# Minibinder interface with Ribonuclease J 1

The target was Ribonuclease J 1 from Staphylococcus pseudintermedius, possibly a single domain of it.

Target sequence: MLRDRRVLSEDGLVVVVLTVDFRNKDLLAGPDILSRGFIYMRESGDLIHEAQAIVRQDVLSLLKGADAVTEKKLKDTVTNAIQPYLYEKTERRPMIVPVIMGV

Starting binder sequence: DERIERIIEKLETFIDILEEVKRALEESDEDSEEVIRAIERAIREFERLKRYYERRLARGEEVSNEEIVRTYKEIARIIERILDAIEEAERSQ

All structures and effects on binding were computed, not measured.

## Binder helix 3 and the target's strands

The first design put histidine in place of Asn65 and phenylalanine in place of Tyr72, both on binder helix 3, and predicted affinity was lower than for the starting baseline. Asn65 had touched target Leu28, and Tyr72 target Thr19. The variant had no reliable docking position, and neither mutation could be blamed individually.

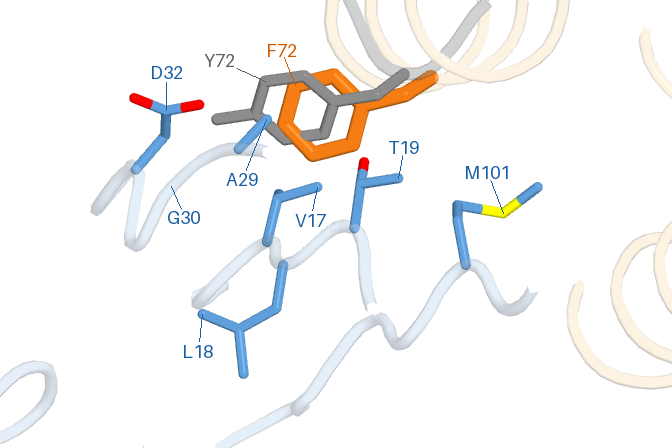
Phenylalanine (orange) in place of Tyr72 (gray), near target residues (blue) including Val17, Thr19 and Asp32. In every panel, a dashed line is a polar contact in that particular model; the text goes by what most predictions agree on, which may be fewer bonds.

Arginine in place of Ile68 was expected to reduce affinity. The isoleucine had rested against target Val103, and a long, charged side chain probably suited that nonpolar contact poorly.

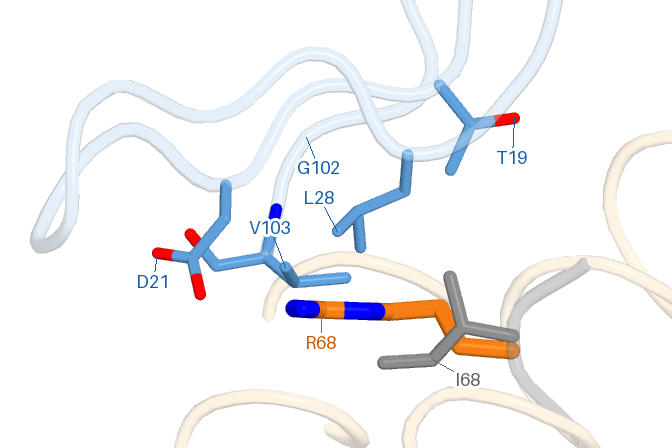
Arginine in place of Ile68, overlaid on the baseline pose near target Leu28 and Val103.

With arginine in place of Glu80, the binder was less likely to bind, by the model. Glu80 had touched target Leu34 and formed a salt bridge with target Arg36, so reversing its charge presumably turned attraction into repulsion.

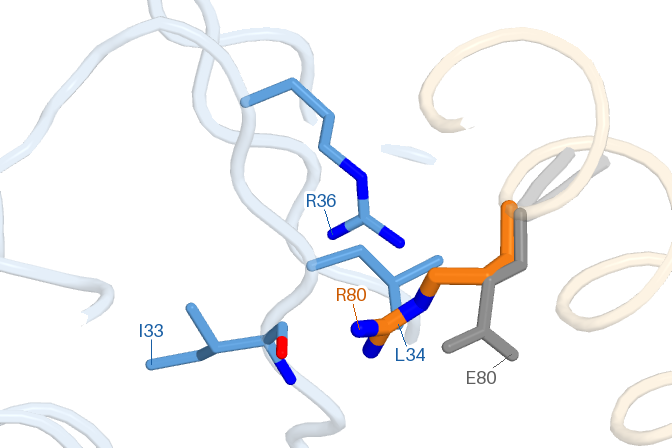
Arginine in place of Glu80, overlaid on the baseline pose near target Leu34 and Arg36.

Leucine in place of Tyr72 was predicted to be deleterious. No dependable complex emerged, suggesting that the site by target Thr19 needed tyrosine's ring, its hydroxyl or both. Both designs that altered this position had removed the hydroxyl.

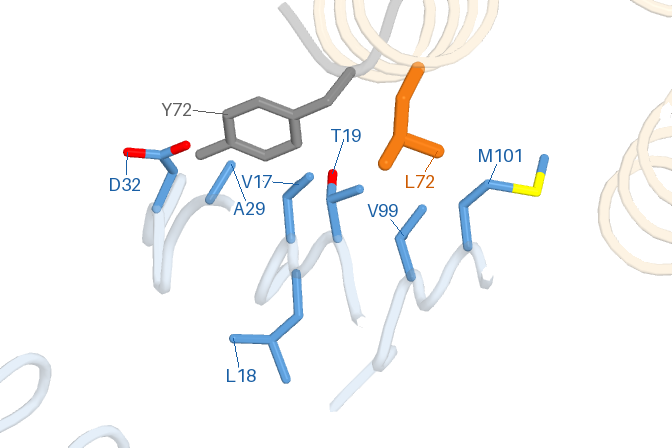
Leucine in place of Tyr72, near target Val17, Thr19 and Asp32.

## Nonpolar contacts on helices 1 and 3

Tryptophan in place of Phe14, on binder helix 1, lowered predicted affinity. Phenylalanine had lain against target Val99, where the larger indole ring may not have fitted.

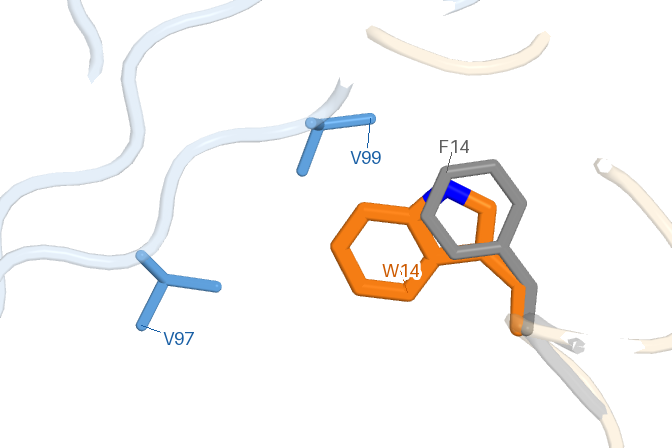
Tryptophan in place of Phe14, overlaid on the baseline pose near target Val97 and Val99.

Isoleucine in place of Val69, on helix 3, was predicted to be neutral. The binder shifted, but the slightly longer side chain met the same target residues, Leu28 and Ala29. The baseline kept valine.

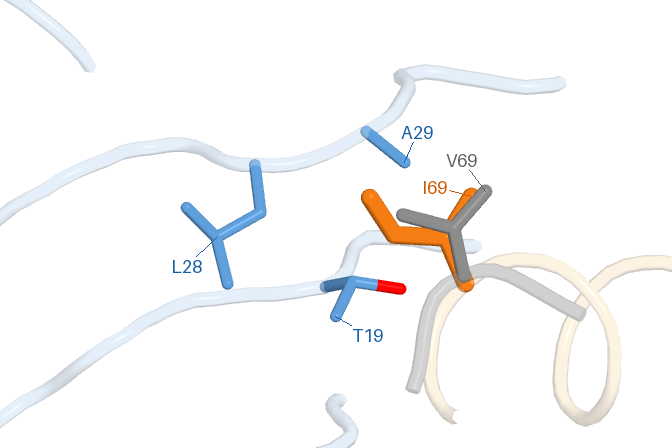
Isoleucine in place of Val69, near target Leu28 and Ala29.

## Around target Arg36

Predicted affinity fell with tryptophan in place of Glu80. Like arginine, tryptophan was bulkier than glutamate and could not form the salt bridge with target Arg36. Either feature could have explained the lack of a well-defined complex.

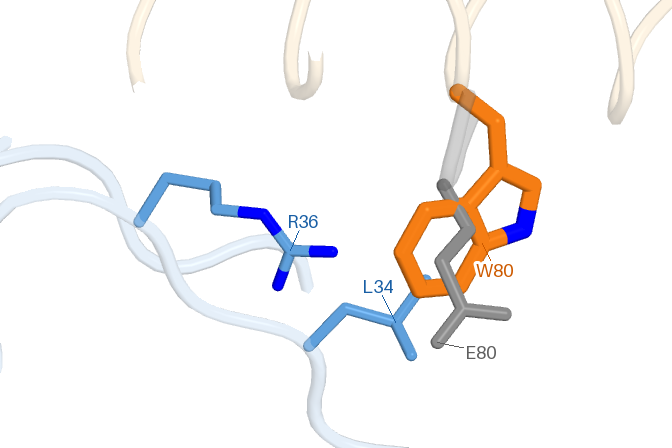
Tryptophan in place of Glu80, near target Leu34 and Arg36.

Glycine in place of Glu87, further along helix 3, was expected to reduce affinity. The glutamate had lain against target Arg36 and paired with target Arg42. Glycine offered no side chain for either contact and may also have loosened the helix.

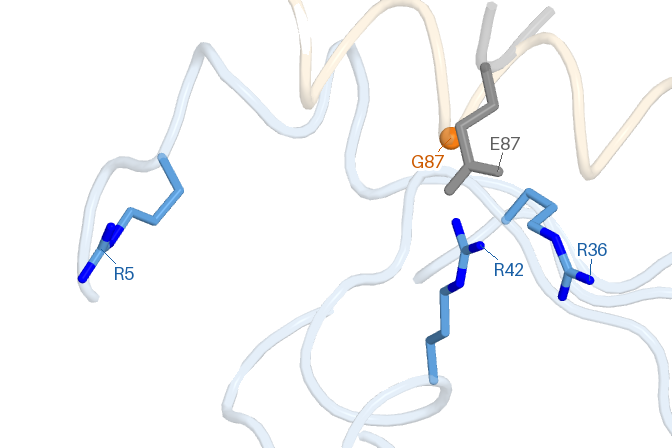
Glycine in place of Glu87, near target Arg36 and Arg42.

The next design combined aspartate in place of Glu80 with asparagine in place of Gln93, the binder's last residue, and predicted affinity was higher. In a shifted pose, Asp80 kept the contact with target Leu34 and the salt bridge with target Arg36, and added a backbone hydrogen bond to that arginine. Gln93 had only grazed target Arg3, and Asn93 made no lasting contact. The shorter acid may have allowed a closer fit, but neither mutation was tested alone. Both entered the baseline.

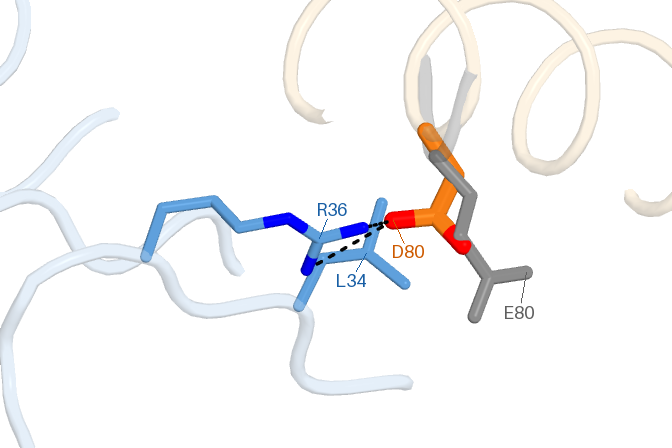
Aspartate in place of Glu80, near target Leu34 and Arg36.

Leucine in place of Ile7, on helix 1, together with arginine in place of Glu87 made the binder far less likely to bind, by the model. Ile7 had only brushed target Val103, whereas Glu87 in the new baseline touched target Leu8 and formed salt bridges with target Arg36 and Arg42. Charge repulsion was a plausible cause, though the two mutations were not separated.

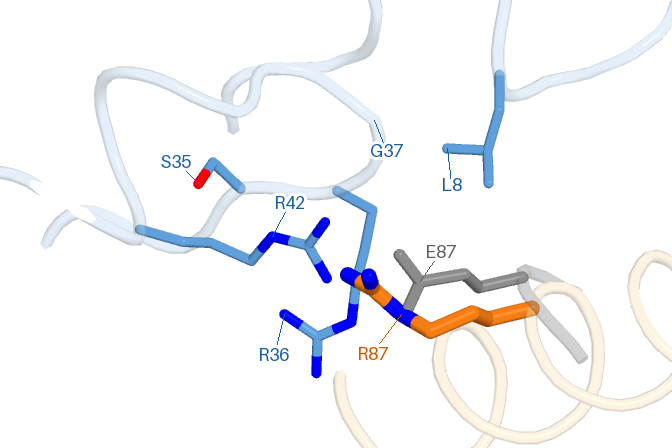
Arginine in place of Glu87, overlaid on the baseline pose near target Leu8, Arg36 and Arg42.

## The start of helix 1

Tryptophan in place of Arg3 was predicted to be strongly deleterious. The binder's arginine had formed a salt bridge with target Asp21. A rigid, neutral ring could not replace that pairing, which may have helped anchor this end of the helix.

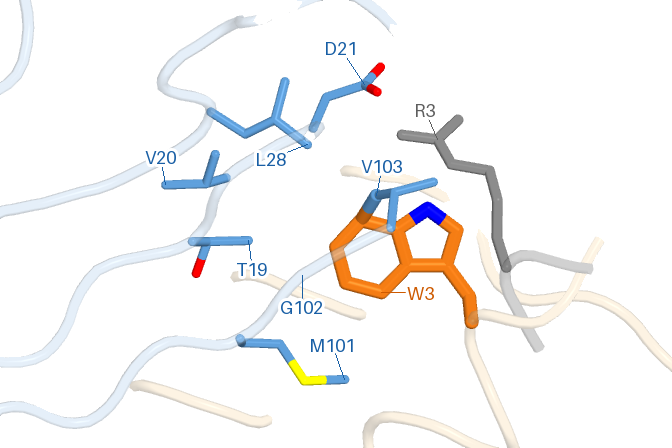
Tryptophan in place of Arg3, near target Asp21 and Val103.

## Helix 3 near target Leu13 and Leu8

Predicted affinity was much lower with lysine in place of Leu83. The leucine had nestled against target Leu13 and Arg36, so lysine would have brought a positive charge next to both a nonpolar side chain and another positive charge.

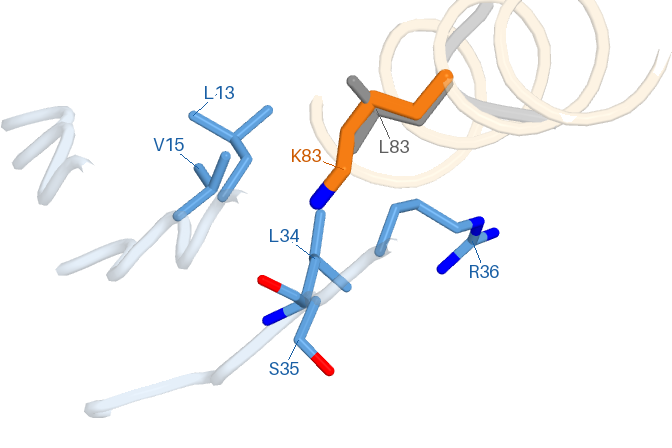
Lysine in place of Leu83, overlaid on the baseline pose near target Leu13 and Arg36.

Phenylalanine in place of Leu83 was also expected to reduce affinity sharply, and the model could not place the binder with any certainty. Being nonpolar was apparently not enough. Taken with the lysine result, this suggested that the site required leucine's size and branched shape.

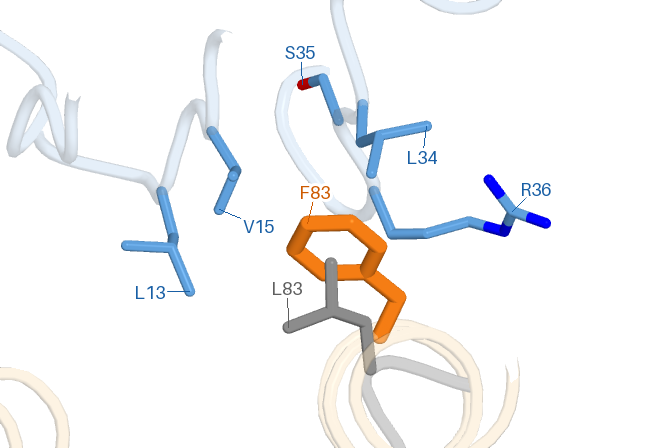
Phenylalanine in place of Leu83, near target Leu13, Val15 and Leu34.

Leucine in place of Glu87 gave a large drop in predicted affinity. Leucine favors helices and might have touched target Leu8, but it could not pair with target Arg36 or Arg42. Every substitution tried here had removed the negative charge, making that loss the simplest shared explanation.

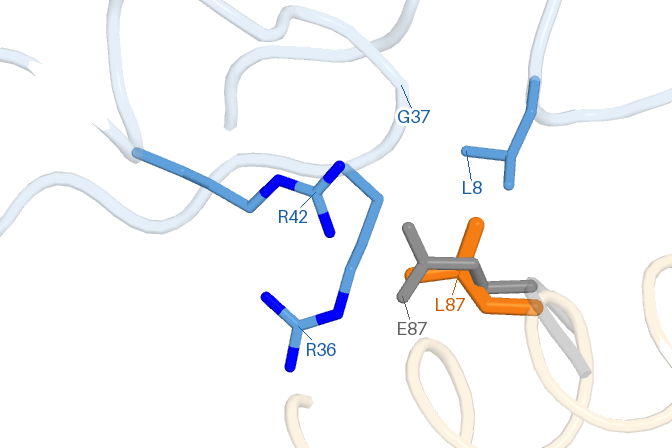
Leucine in place of Glu87, near target Leu8, Arg36 and Arg42.

## The target strand from Val99 to Val103

Phenylalanine in place of Lys10, on helix 1, was expected to enhance affinity greatly. Lysine had formed a salt bridge with target Glu71 and a hydrogen bond to the backbone of target Ile100. The ring gave up both and lay along target Val99, Ile100 and Met101.

Elsewhere, binder Ile7 settled against target Met101 and Val103, and binder Ile68 reached target Leu28. Binder Phe14 lost contact with target Met101, as did binder Val69 with target Leu28 and Ala29. Covering the nonpolar strand was probably worth more than lysine's polar bonds, which compete with water. This design became the baseline.

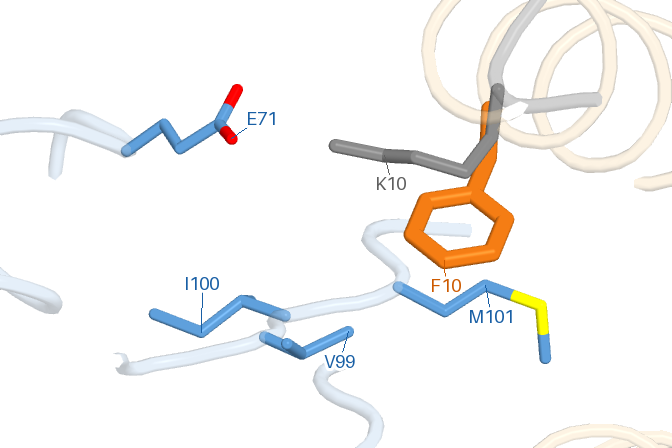
Phenylalanine in place of Lys10, near target Glu71, Val99, Ile100 and Met101.

Leucine in place of Phe14, with methionine in place of Ser32 in a binder loop, left predicted affinity about the same. Leu14 only skimmed target Val99, and position 32 made no stable contact with either side chain. Binder Glu2 lost its salt bridge with target Arg23, and binder Ile7 its contact with target Val103. The contacts did not explain why these losses cost so little. Neither mutation was kept.

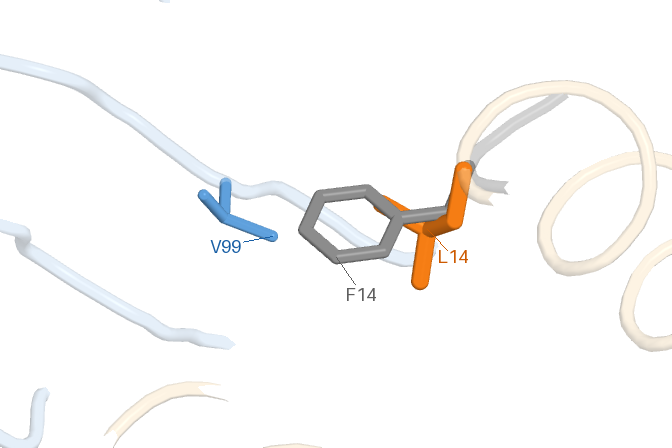
Leucine in place of Phe14, near target Val99.

Valine in place of Ile75, on helix 3, was predicted to be neutral. The shorter side chain scarcely reached target Met101, which isoleucine had touched. Binder Ile7 also lost contact with that methionine, while binder Thr71 gained it, perhaps compensating. The baseline was unchanged.

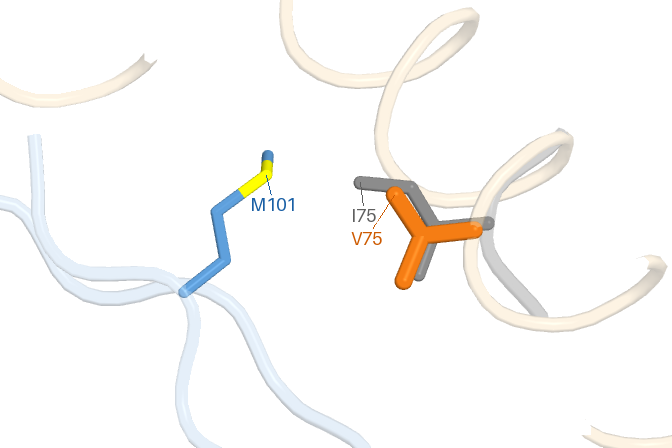
Valine in place of Ile75, near target Met101.

## The interface as a whole

The best design carried phenylalanine in place of Lys10, aspartate in place of Glu80 and asparagine in place of Gln93. Its predicted affinity was far higher than the starting binder's, and its interface was modelled with confidence.

Final binder sequence: DERIERIIEFLETFIDILEEVKRALEESDEDSEEVIRAIERAIREFERLKRYYERRLARGEEVSNEEIVRTYKEIARIIDRILDAIEEAERSN

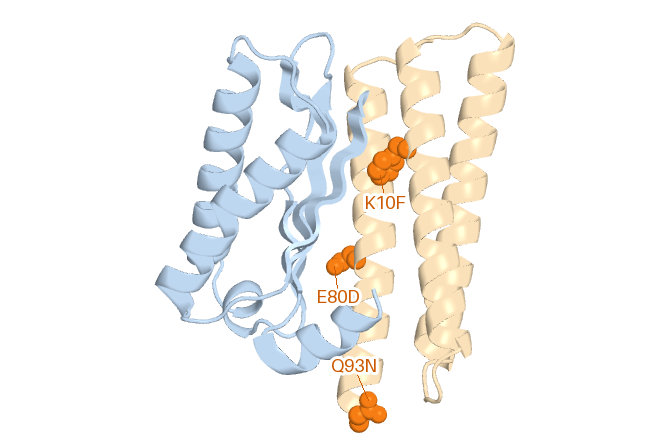
The final complex, with the target pale blue, the binder pale orange and side chains that differ from the start as orange spheres.

The predictions favored nonpolar cover for the target strand from Val99 to Val103, supplied by binder Phe10 with Ile7, Phe14, Ile68, Ile75 and Ile79. Smaller nonpolar residues were tolerated at positions 14 and 75, but tryptophan at 14 and arginine at 68 were disfavored. They also favored keeping binder Tyr72, which in the final model hydrogen-bonded to target Asp32 and the backbone of target Val17. Binder Leu83, finally seated against target Val15, Leu34 and Arg36, was preferred to both a charged and an aromatic replacement.

Around these contacts, the predictions favored complementary charges: binder Arg3 facing target Asp21, binder Asp80 and the unmutated Asp84 facing target Arg36, and binder Glu87 pairing with both Arg36 and Arg42. The changes to avoid, by the model, were a bulky neutral ring at position 3 and neutral or positive residues at positions 80 and 87.